# A nanobody against a Bacteroidota response regulatory domain

The starting design is a 116-residue nanobody (VHH) that sits against a helix and neighboring loops of its target, a response regulatory domain-containing protein from Bacteroidota. All structures here are modeled, and every effect on binding is a computed estimate that no experiment has tested.

Target sequence: MAHILVVEDNEIMQKLVAAILEREGHTVTVAPNGKEGLDLLSVPEPPYDLIIADIMMPYANGFEILNKVNKSEGRRIPVIIVSNLSNEQMVLEGFQLGAADYVTKPIMAGELLLRVKRLLNSH

Starting binder sequence: EVQLVESGGGLVQPGRSLTLSCAASGFRLRDMALGWYRQAPGKQRELVAAIAGILTAEADSVKGRFTISRDNAKNSIYLQMNSLRPEDTALYYCAASNQDTSREYWGQGTQVTVSS

The two are predicted to dock like this:
Amino acid sequence: MAHILVVEDNEIMQKLVAAILEREGHTVTVAPNGKEGLDLLSVPEPPYDLIIADIMMPYANGFEILNKVNKSEGRRIPVIIVSNLSNEQMVLEGFQLGAADYVTKPIMAGELLLRVKRLLNSH
Amino acid sequence: EVQLVESGGGLVQPGRSLTLSCAASGFRLRDMALGWYRQAPGKQRELVAAIAGILTAEADSVKGRFTISRDNAKNSIYLQMNSLRPEDTALYYCAASNQDTSREYWGQGTQVTVSS
Repeated sequence: MAHILVVEDNEIMQKLVAAILEREGHTVTVAPNGKEGLDLLSVPEPPYDLIIADIMMPYANGFEILNKVNKSEGRRIPVIIVSNLSNEQMVLEGFQLGAADYVTKPIMAGELLLRVKRLLNSH
Repeated sequence: EVQLVESGGGLVQPGRSLTLSCAASGFRLRDMALGWYRQAPGKQRELVAAIAGILTAEADSVKGRFTISRDNAKNSIYLQMNSLRPEDTALYYCAASNQDTSREYWGQGTQVTVSS
């Protein structure tokens, strides 16, 4: 069981992603935009084991979440970036900024859960 | 062009069931995230059920009573509402989100009134 931060501005996707993760026994905190995601990460030791962040959000995008995590003096939290199809440049930039993995939309429950499990098991 | 048209609302007694329909045109259901929302007078809107592909989720307030489903042949989604309560009284509407274009579409809604 892990505590996962989901940064996603679409309410329907917020609910669906949270349900996938909760059915696997994880605790989910949803940040409904990038600014709230950054605020939740602006504490000395954020309680999250994994972050799933949509790359295209108002105020702060997933790259800003990555940058915040990489500059933290605390424990490095792995980040899965979620984005639309066929954006090689954003995928490369995400990995250059330290993303642990990448998921394209539409999200498939099996794929997301496998990637989450792999990252949680390697920490 | 995406168009969403809800139907099936009405006046029902507490404890009864009702099925809402939302017919979509101008898009394929499998390409969009779809949801049922409700809004009672003076309250904020509430997402009560969501579907994308084979994934479904219902809000805690209606879990076990409401079920979202989809019929691809009719390009429609449904909300089965069982064990209705007076607090379920609201305008119910469907919404669709296109993740590729960031475009959102909303139906005009269908009224559900649960009253003795």

Numbering runs sequentially along each chain and follows no antibody scheme. The binder's framework residues Tyr37, Arg45 and Leu47 gather around target Glu11, while CDR2 follows the target helix from Lys15 to Arg23. CDR1 faces target Ile12 and Met13, and CDR3 reaches the target loops at Asn10 and Lys105. Each design is made from, and compared with, the parent, meaning the best design so far.

## Along the target helix

The first design makes Ser97→Tyr in CDR3, where serine hydrogen-bonds to target Asn10. The predicted outcome for target engagement is an improvement, and this becomes the parent. Tyrosine rests against target Asn10 and Met13, and burying that surface probably outweighs the lost hydrogen bond.

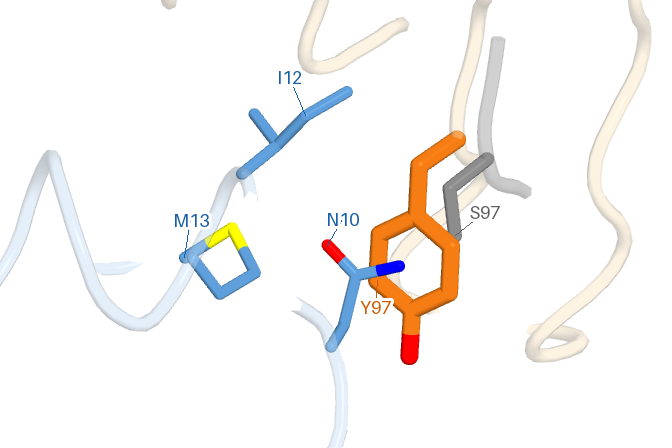
Ser97→Tyr, with the old side chain in gray, the new in orange, and target Asn10, Ile12 and Met13 in blue. Only one of the repeated predictions is pictured each time, with dashes for its possible hydrogen bonds; the text follows the consensus of the predictions, so the two can differ.

Next come Ala33→Gln in CDR1 and Thr56→Gln in CDR2. In the parent, the alanine only grazes target Ile12, Met13 and Leu16, while the threonine's backbone hydrogen-bonds to target Arg23. Against the parent, modeled binding is weaker. The backbone bond survives and Gln33 meets target Met13, but binder Gln99 loses target Pro106. A longer, polar residue at 33 may suit this hydrophobic patch poorly.

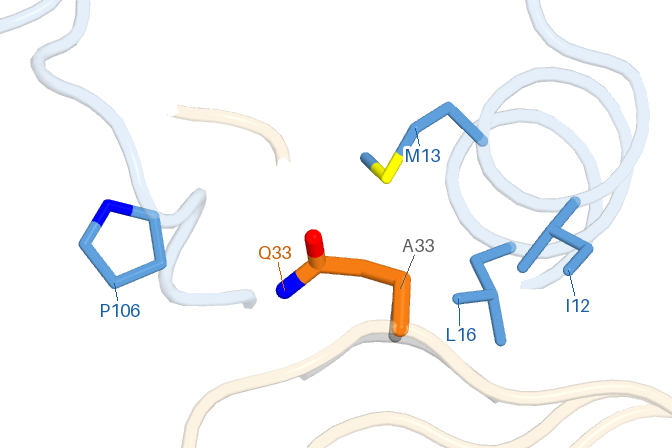
Ala33→Gln beside target Ile12, Met13, Leu16 and Pro106.

Ala33→Glu changes the same alanine, together with Leu55→Trp in CDR2, where leucine lies against target Leu16 and Ile20. The pair is expected to make the binder inferior to the parent. Glu33 contacts target Met13, and Trp55 spans target Ile20, Arg23 and Ala109. Placing a charge among nonpolar residues could be costly, though the bulky ring may also contribute.

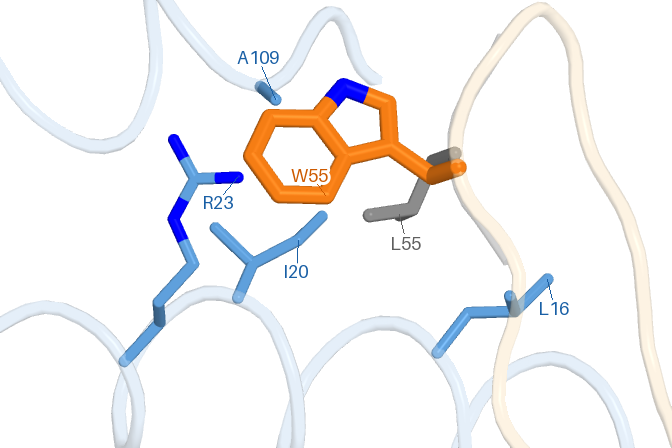
Leu55→Trp beside target Leu16, Ile20, Arg23 and Ala109.

Tyr97→Arg replaces the ring covering target Asn10 and Met13. The predicted outcome is a large loss. The binder can no longer be placed reliably, so its contacts are unknown; a flexible, charged chain is plausibly a poor substitute for an aromatic face.

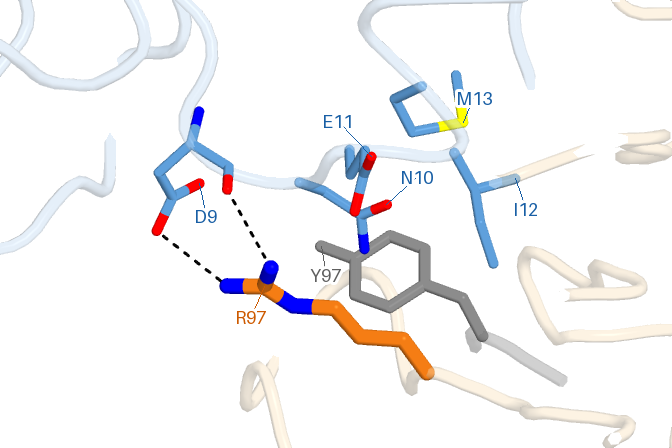
Tyr97→Arg near target Asn10, Ile12 and Met13.

## CDR2 and the target's loops

Thr56→Ser and Asp100→Ile alter residues whose backbones hydrogen-bond to target Arg23 and Asn84, respectively. Modeled binding is stronger than the parent's, and both substitutions are carried forward. Both bonds persist, and Ile100 in CDR3 now leans on target Lys105. Lysine's long hydrocarbon stem can welcome a nonpolar neighbor, which may explain the gain, although the two effects are not separated.

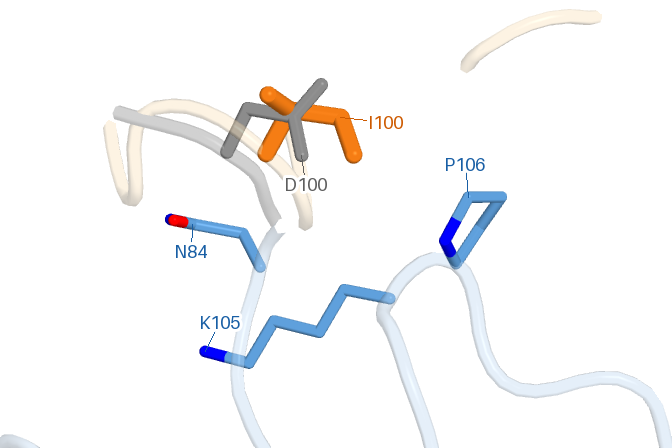
Asp100→Ile beside target Asn84, Lys105 and Pro106.

Ala57→Pro changes a CDR2 contact with target Lys15, while Tyr97→Phe removes the hydroxyl from the ring on target Asn10 and Met13. The resulting binder is predicted to be inferior to the parent. Phe97 keeps both partners and Pro57 adds target Leu16 and Ala19, while binder Ala52 replaces Leu55 against target Leu16. Proline may shift CDR2 unfavorably, or the hydroxyl may matter.

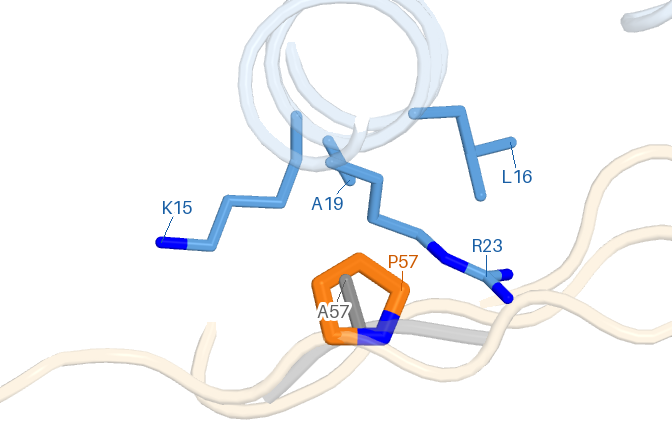
Ala57→Pro beside target Lys15, Leu16, Ala19 and Arg23.

Gly35→Ser adds a side chain where CDR1 brushes target Ile12, and Ser56→Thr restores threonine at the backbone bond to target Arg23. The computed outcome is a large loss. Ser35 presses on target Ile12, and binder Glu58 loses its backbone bond to target Lys15. Since earlier parents carried Thr56, crowding at 35 is the likelier cause.

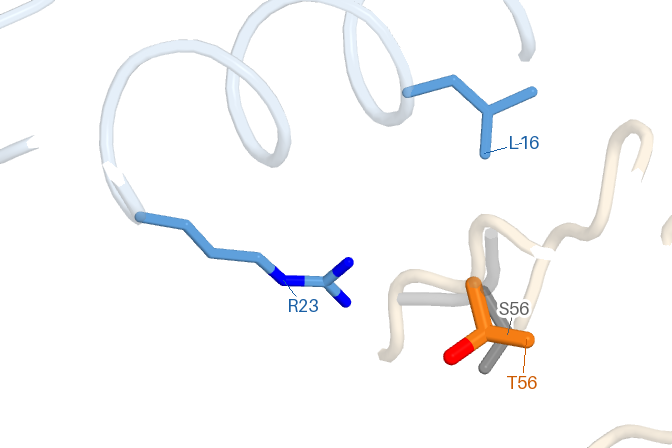
Ser56→Thr beside target Leu16 and Arg23.

Leu55→Val shortens the side chain on target Leu16 and Ile20, and Glu104→Gln neutralizes a CDR3 residue hydrogen-bonded to target Asn10. Predicted binding is stronger, making this the new parent. Val55 keeps only target Ile20, Gln104 retains its bond, and binder Tyr37 gains one to target Glu11. Shedding negative charge near this acidic stretch of the target may help, but neither substitution can take sole credit.

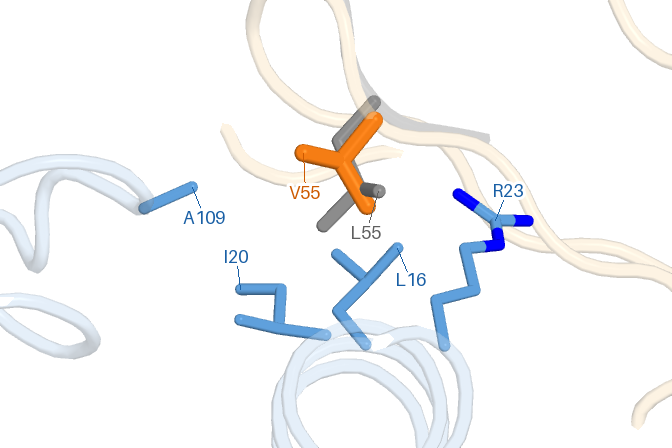
Leu55→Val beside target Leu16, Ile20, Arg23 and Ala109.

## The helix's nonpolar patch and charged flank

Ala33→Ile enlarges a residue skimming target Ile12, Met13 and Leu16, while Tyr97→Leu replaces the ring on target Asn10 and Met13. This binder is expected to be far inferior to the parent. Ile33 meets target Ile12 and Leu16, and Leu97 keeps the ring's partners, but binder Ala50 loses target Lys15 and binder Ile100 loses target Lys105. Added bulk at 33, the missing flat ring, or both may unsettle the wider fit.

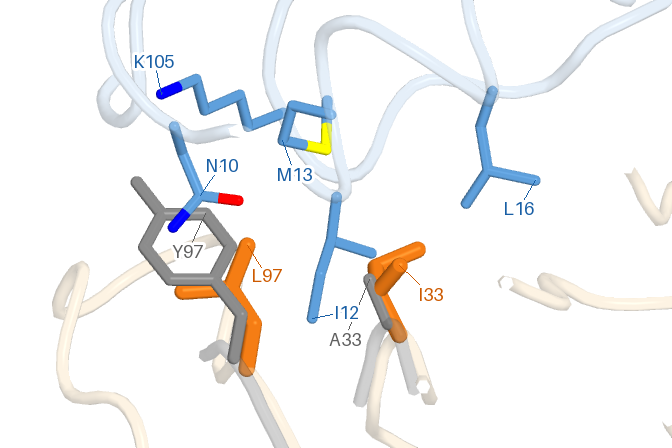
Tyr97→Leu and Ala33→Ile among target Asn10, Ile12, Met13, Leu16 and Lys105.

Ala57→Asp puts an acid where alanine touches target Lys15. The predicted outcome is essentially no change, and the parent stays. Asp57 forms salt bridges with target Lys15 and Arg23, but binder Lys63 now lies close to target Lys15. That repulsion, plus the cost of stripping water from charges, may cancel the benefit.

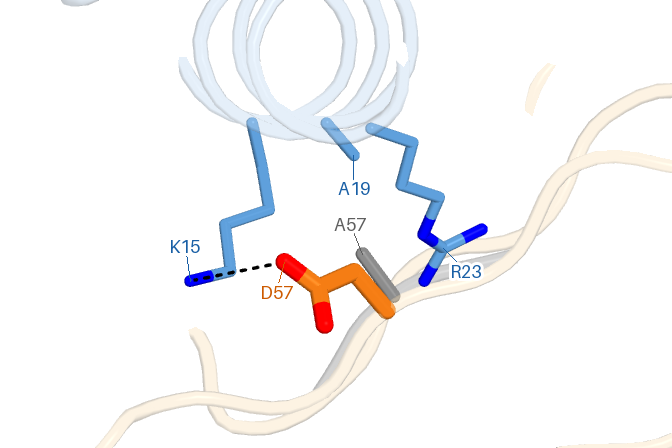
Ala57→Asp beside target Lys15, Ala19 and Arg23.

Leu34→Phe enlarges a CDR1 residue in glancing contact with target Ile12. Modeled binding is about equivalent to the parent's, and the substitution is not kept. The contact remains marginal, probably because this side chain points mainly into the nanobody.

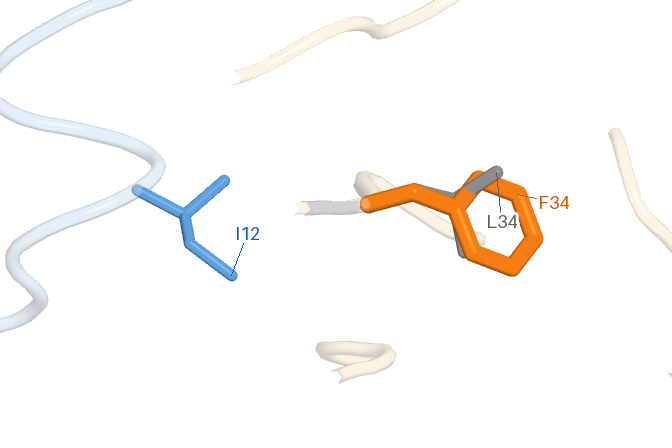
Leu34→Phe near target Ile12.

## Around target Asn84 and Lys105

Gly35→Asn and CDR3's Ser102→Phe enlarge residues that lightly touch target Ile12 and Lys105, respectively. Together they are predicted to leave the binder far inferior to the parent. No dependable arrangement of the complex emerges, so crowding at either site is only a guess.

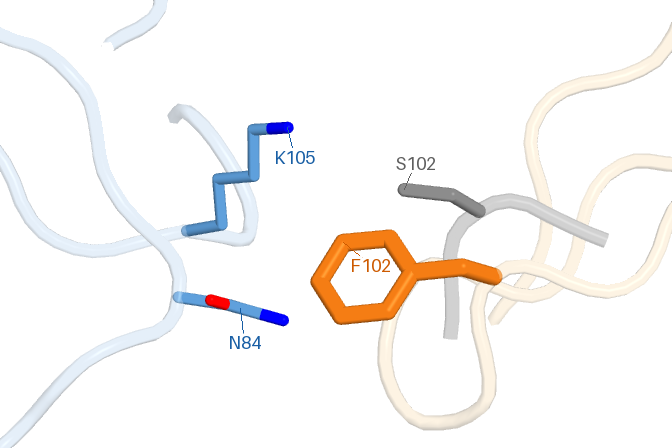
Ser102→Phe near target Asn84 and Lys105, with the variant laid onto the parent's pose.

Ile100→Arg comes with Gln104→Ala. The isoleucine rests on target Lys105 and bonds through its backbone to target Asn84, while the glutamine hydrogen-bonds to target Asn10. The computed outcome for engagement is a loss. All those interactions disappear, and Arg100 lies against target Pro106 instead. Arginine may be unwelcome beside a lysine, and alanine has no side-chain group for hydrogen bonding.

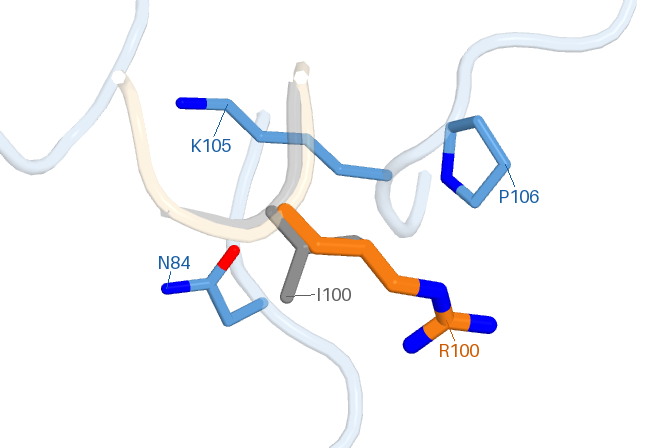
Ile100→Arg beside target Asn84, Lys105 and Pro106.

Ile51→Asp in CDR2 and Ser102→Val change residues that scarcely reach target Leu16 and Lys105, respectively. Against the parent, predicted binding is much weaker. The binder docks differently, with Val102 on target Leu85 and Asp51 lacking a stable partner. Position 51 usually faces a nanobody's core, so a charge there may disturb the support for CDR2.

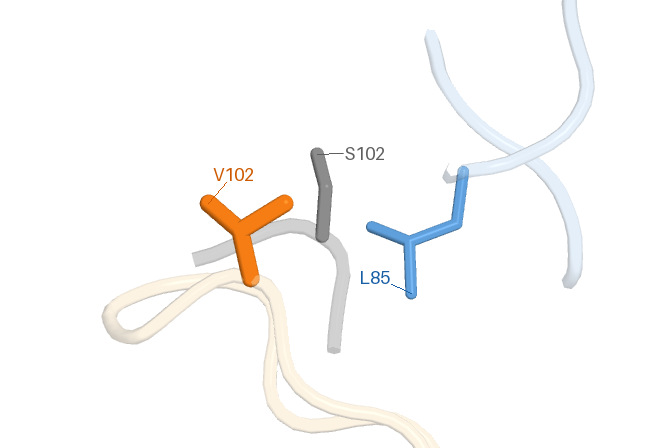
Ser102→Val beside target Leu85, with the parent laid onto the new pose.

## CDR3 and its neighbors around target Met13

Ser56→Gly removes the side chain at the backbone bond to target Arg23, and Tyr97→Arg again replaces the ring on target Asn10 and Met13. The binder is expected to be far inferior to the parent. Gly56 hardly reaches target Arg23, Arg97 keeps only target Asn10, and binder Ile100 leaves target Lys105. Arginine alone was very damaging earlier, so it probably explains much of this.

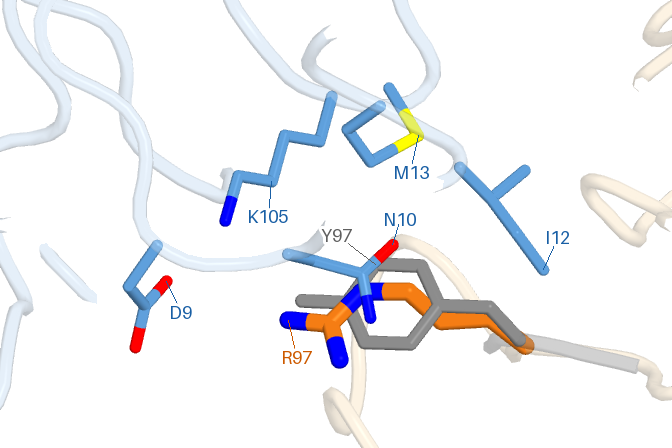
Tyr97→Arg among target Asn10, Ile12, Met13 and Lys105.

Ala33→Tyr places a ring where alanine skirts target Ile12, Met13 and Leu16, while Ile100→Met changes the residue contacting target Asn84 and Lys105. The predicted outcome is a loss. Yet Met100 preserves those interactions, and Tyr33 covers the nonpolar patch and hydrogen-bonds to the backbone of target Ile107. The contacts do not explain this result.

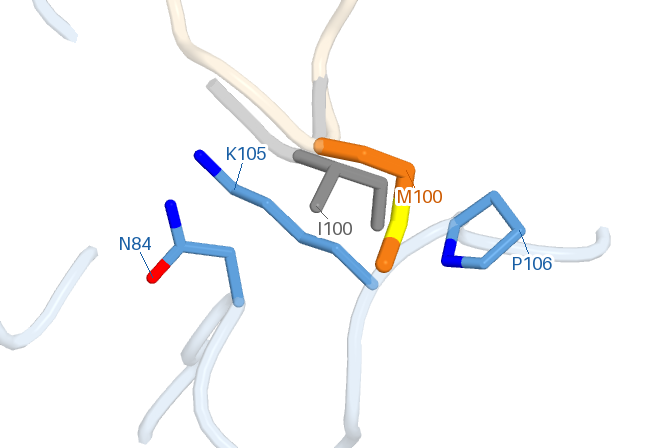
Ile100→Met beside target Asn84, Lys105 and Pro106.

Ala57→Ile, beside target Lys15, is paired with Gln99→Asp. The glutamine lies across target Met13, Lys105 and Pro106 and hydrogen-bonds to the backbone of target Ile107. Modeled binding is weaker than the parent's. Asp99 gains a salt bridge to target Lys105, but gives up target Pro106 and Ile107 and approaches target Glu8, a like charge. Ile57 still touches target Lys15, while binder Ala50 and Glu58 lose it. Either disturbance could outweigh the salt bridge.

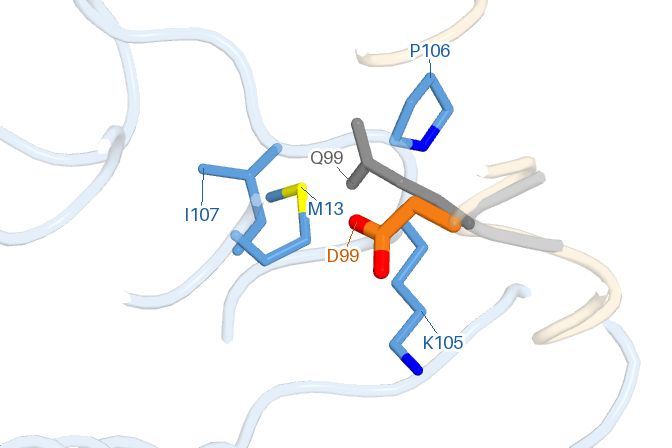
Gln99→Asp beside target Met13, Lys105, Pro106 and Ile107.

Tyr97→Ser exchanges the ring on target Asn10 and Met13 for the starting residue. It is predicted to make the binder far inferior to the parent. Serine recovers its hydrogen bond to target Asn10 but loses target Met13, supporting the inference that broad packing matters more here.

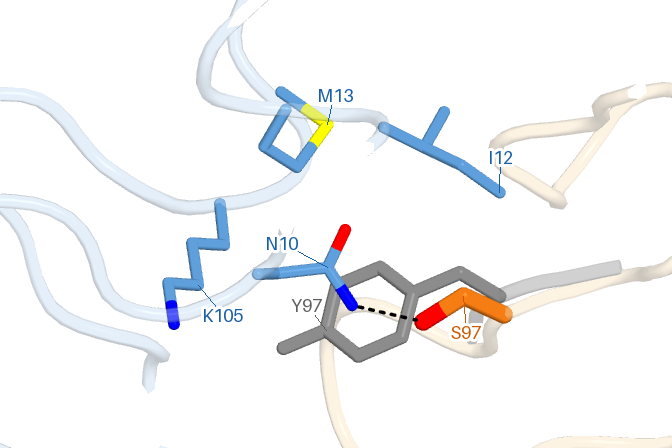
Tyr97→Ser among target Asn10, Ile12, Met13 and Lys105.

Met32→Leu in CDR1 and Asn98→Asp in CDR3 alter residues with no lasting target contact. The computed outcome is essentially no change, and neither is kept. The replacements also stay out of the interface, which likely explains the tolerance.

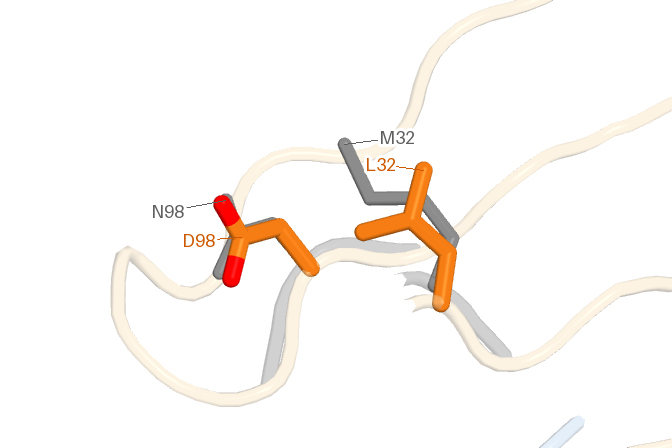
Met32→Leu and Asn98→Asp, with no target residue close enough to draw.

## The interface as a whole

The best design is the parent formed by Leu55→Val and Glu104→Gln, which also carries Thr56→Ser, Ser97→Tyr and Asp100→Ile. Its predicted binding is far better than that of the start, and its interface is modeled with confidence.

Final binder sequence: EVQLVESGGGLVQPGRSLTLSCAASGFRLRDMALGWYRQAPGKQRELVAAIAGIVSAEADSVKGRFTISRDNAKNSIYLQMNSLRPEDTALYYCAAYNQITSRQYWGQGTQVTVSS

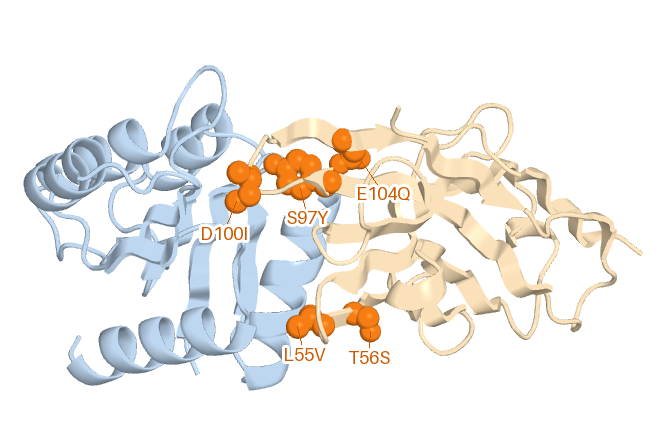
The final complex, with the target in pale blue, the binder in pale orange, and side chains that differ from the start as orange spheres.

The predictions most clearly favor tyrosine at binder position 97, covering target Asn10 and Met13, over serine or arginine. Elsewhere in CDR3, paired substitutions point toward uncharged residues: Gln99 reaching the backbone of target Ile107, nonpolar Ile100 against target Lys105, and Gln104 hydrogen-bonded to target Asn10.

Along the helix, the favored binder holds target Glu11 with Tyr37 and Arg45, and sets nonpolar Leu47 and Ala50 against the stretch from target Ile12 to Leu16, though none of these binder positions is varied. Modest side chains suffice in CDR2, with Val55 on target Ile20, Ala57 on target Lys15, and the backbones of Ser56 and Glu58 bonding to target Arg23 and Lys15.

The predictions also favor keeping binder Ala33 and Gly35 small and Ile51 nonpolar, although each is changed only alongside another substitution. They argue against adding bulk or charge simply to gain contacts, since the extra salt bridges tried here bring no predicted improvement in binding.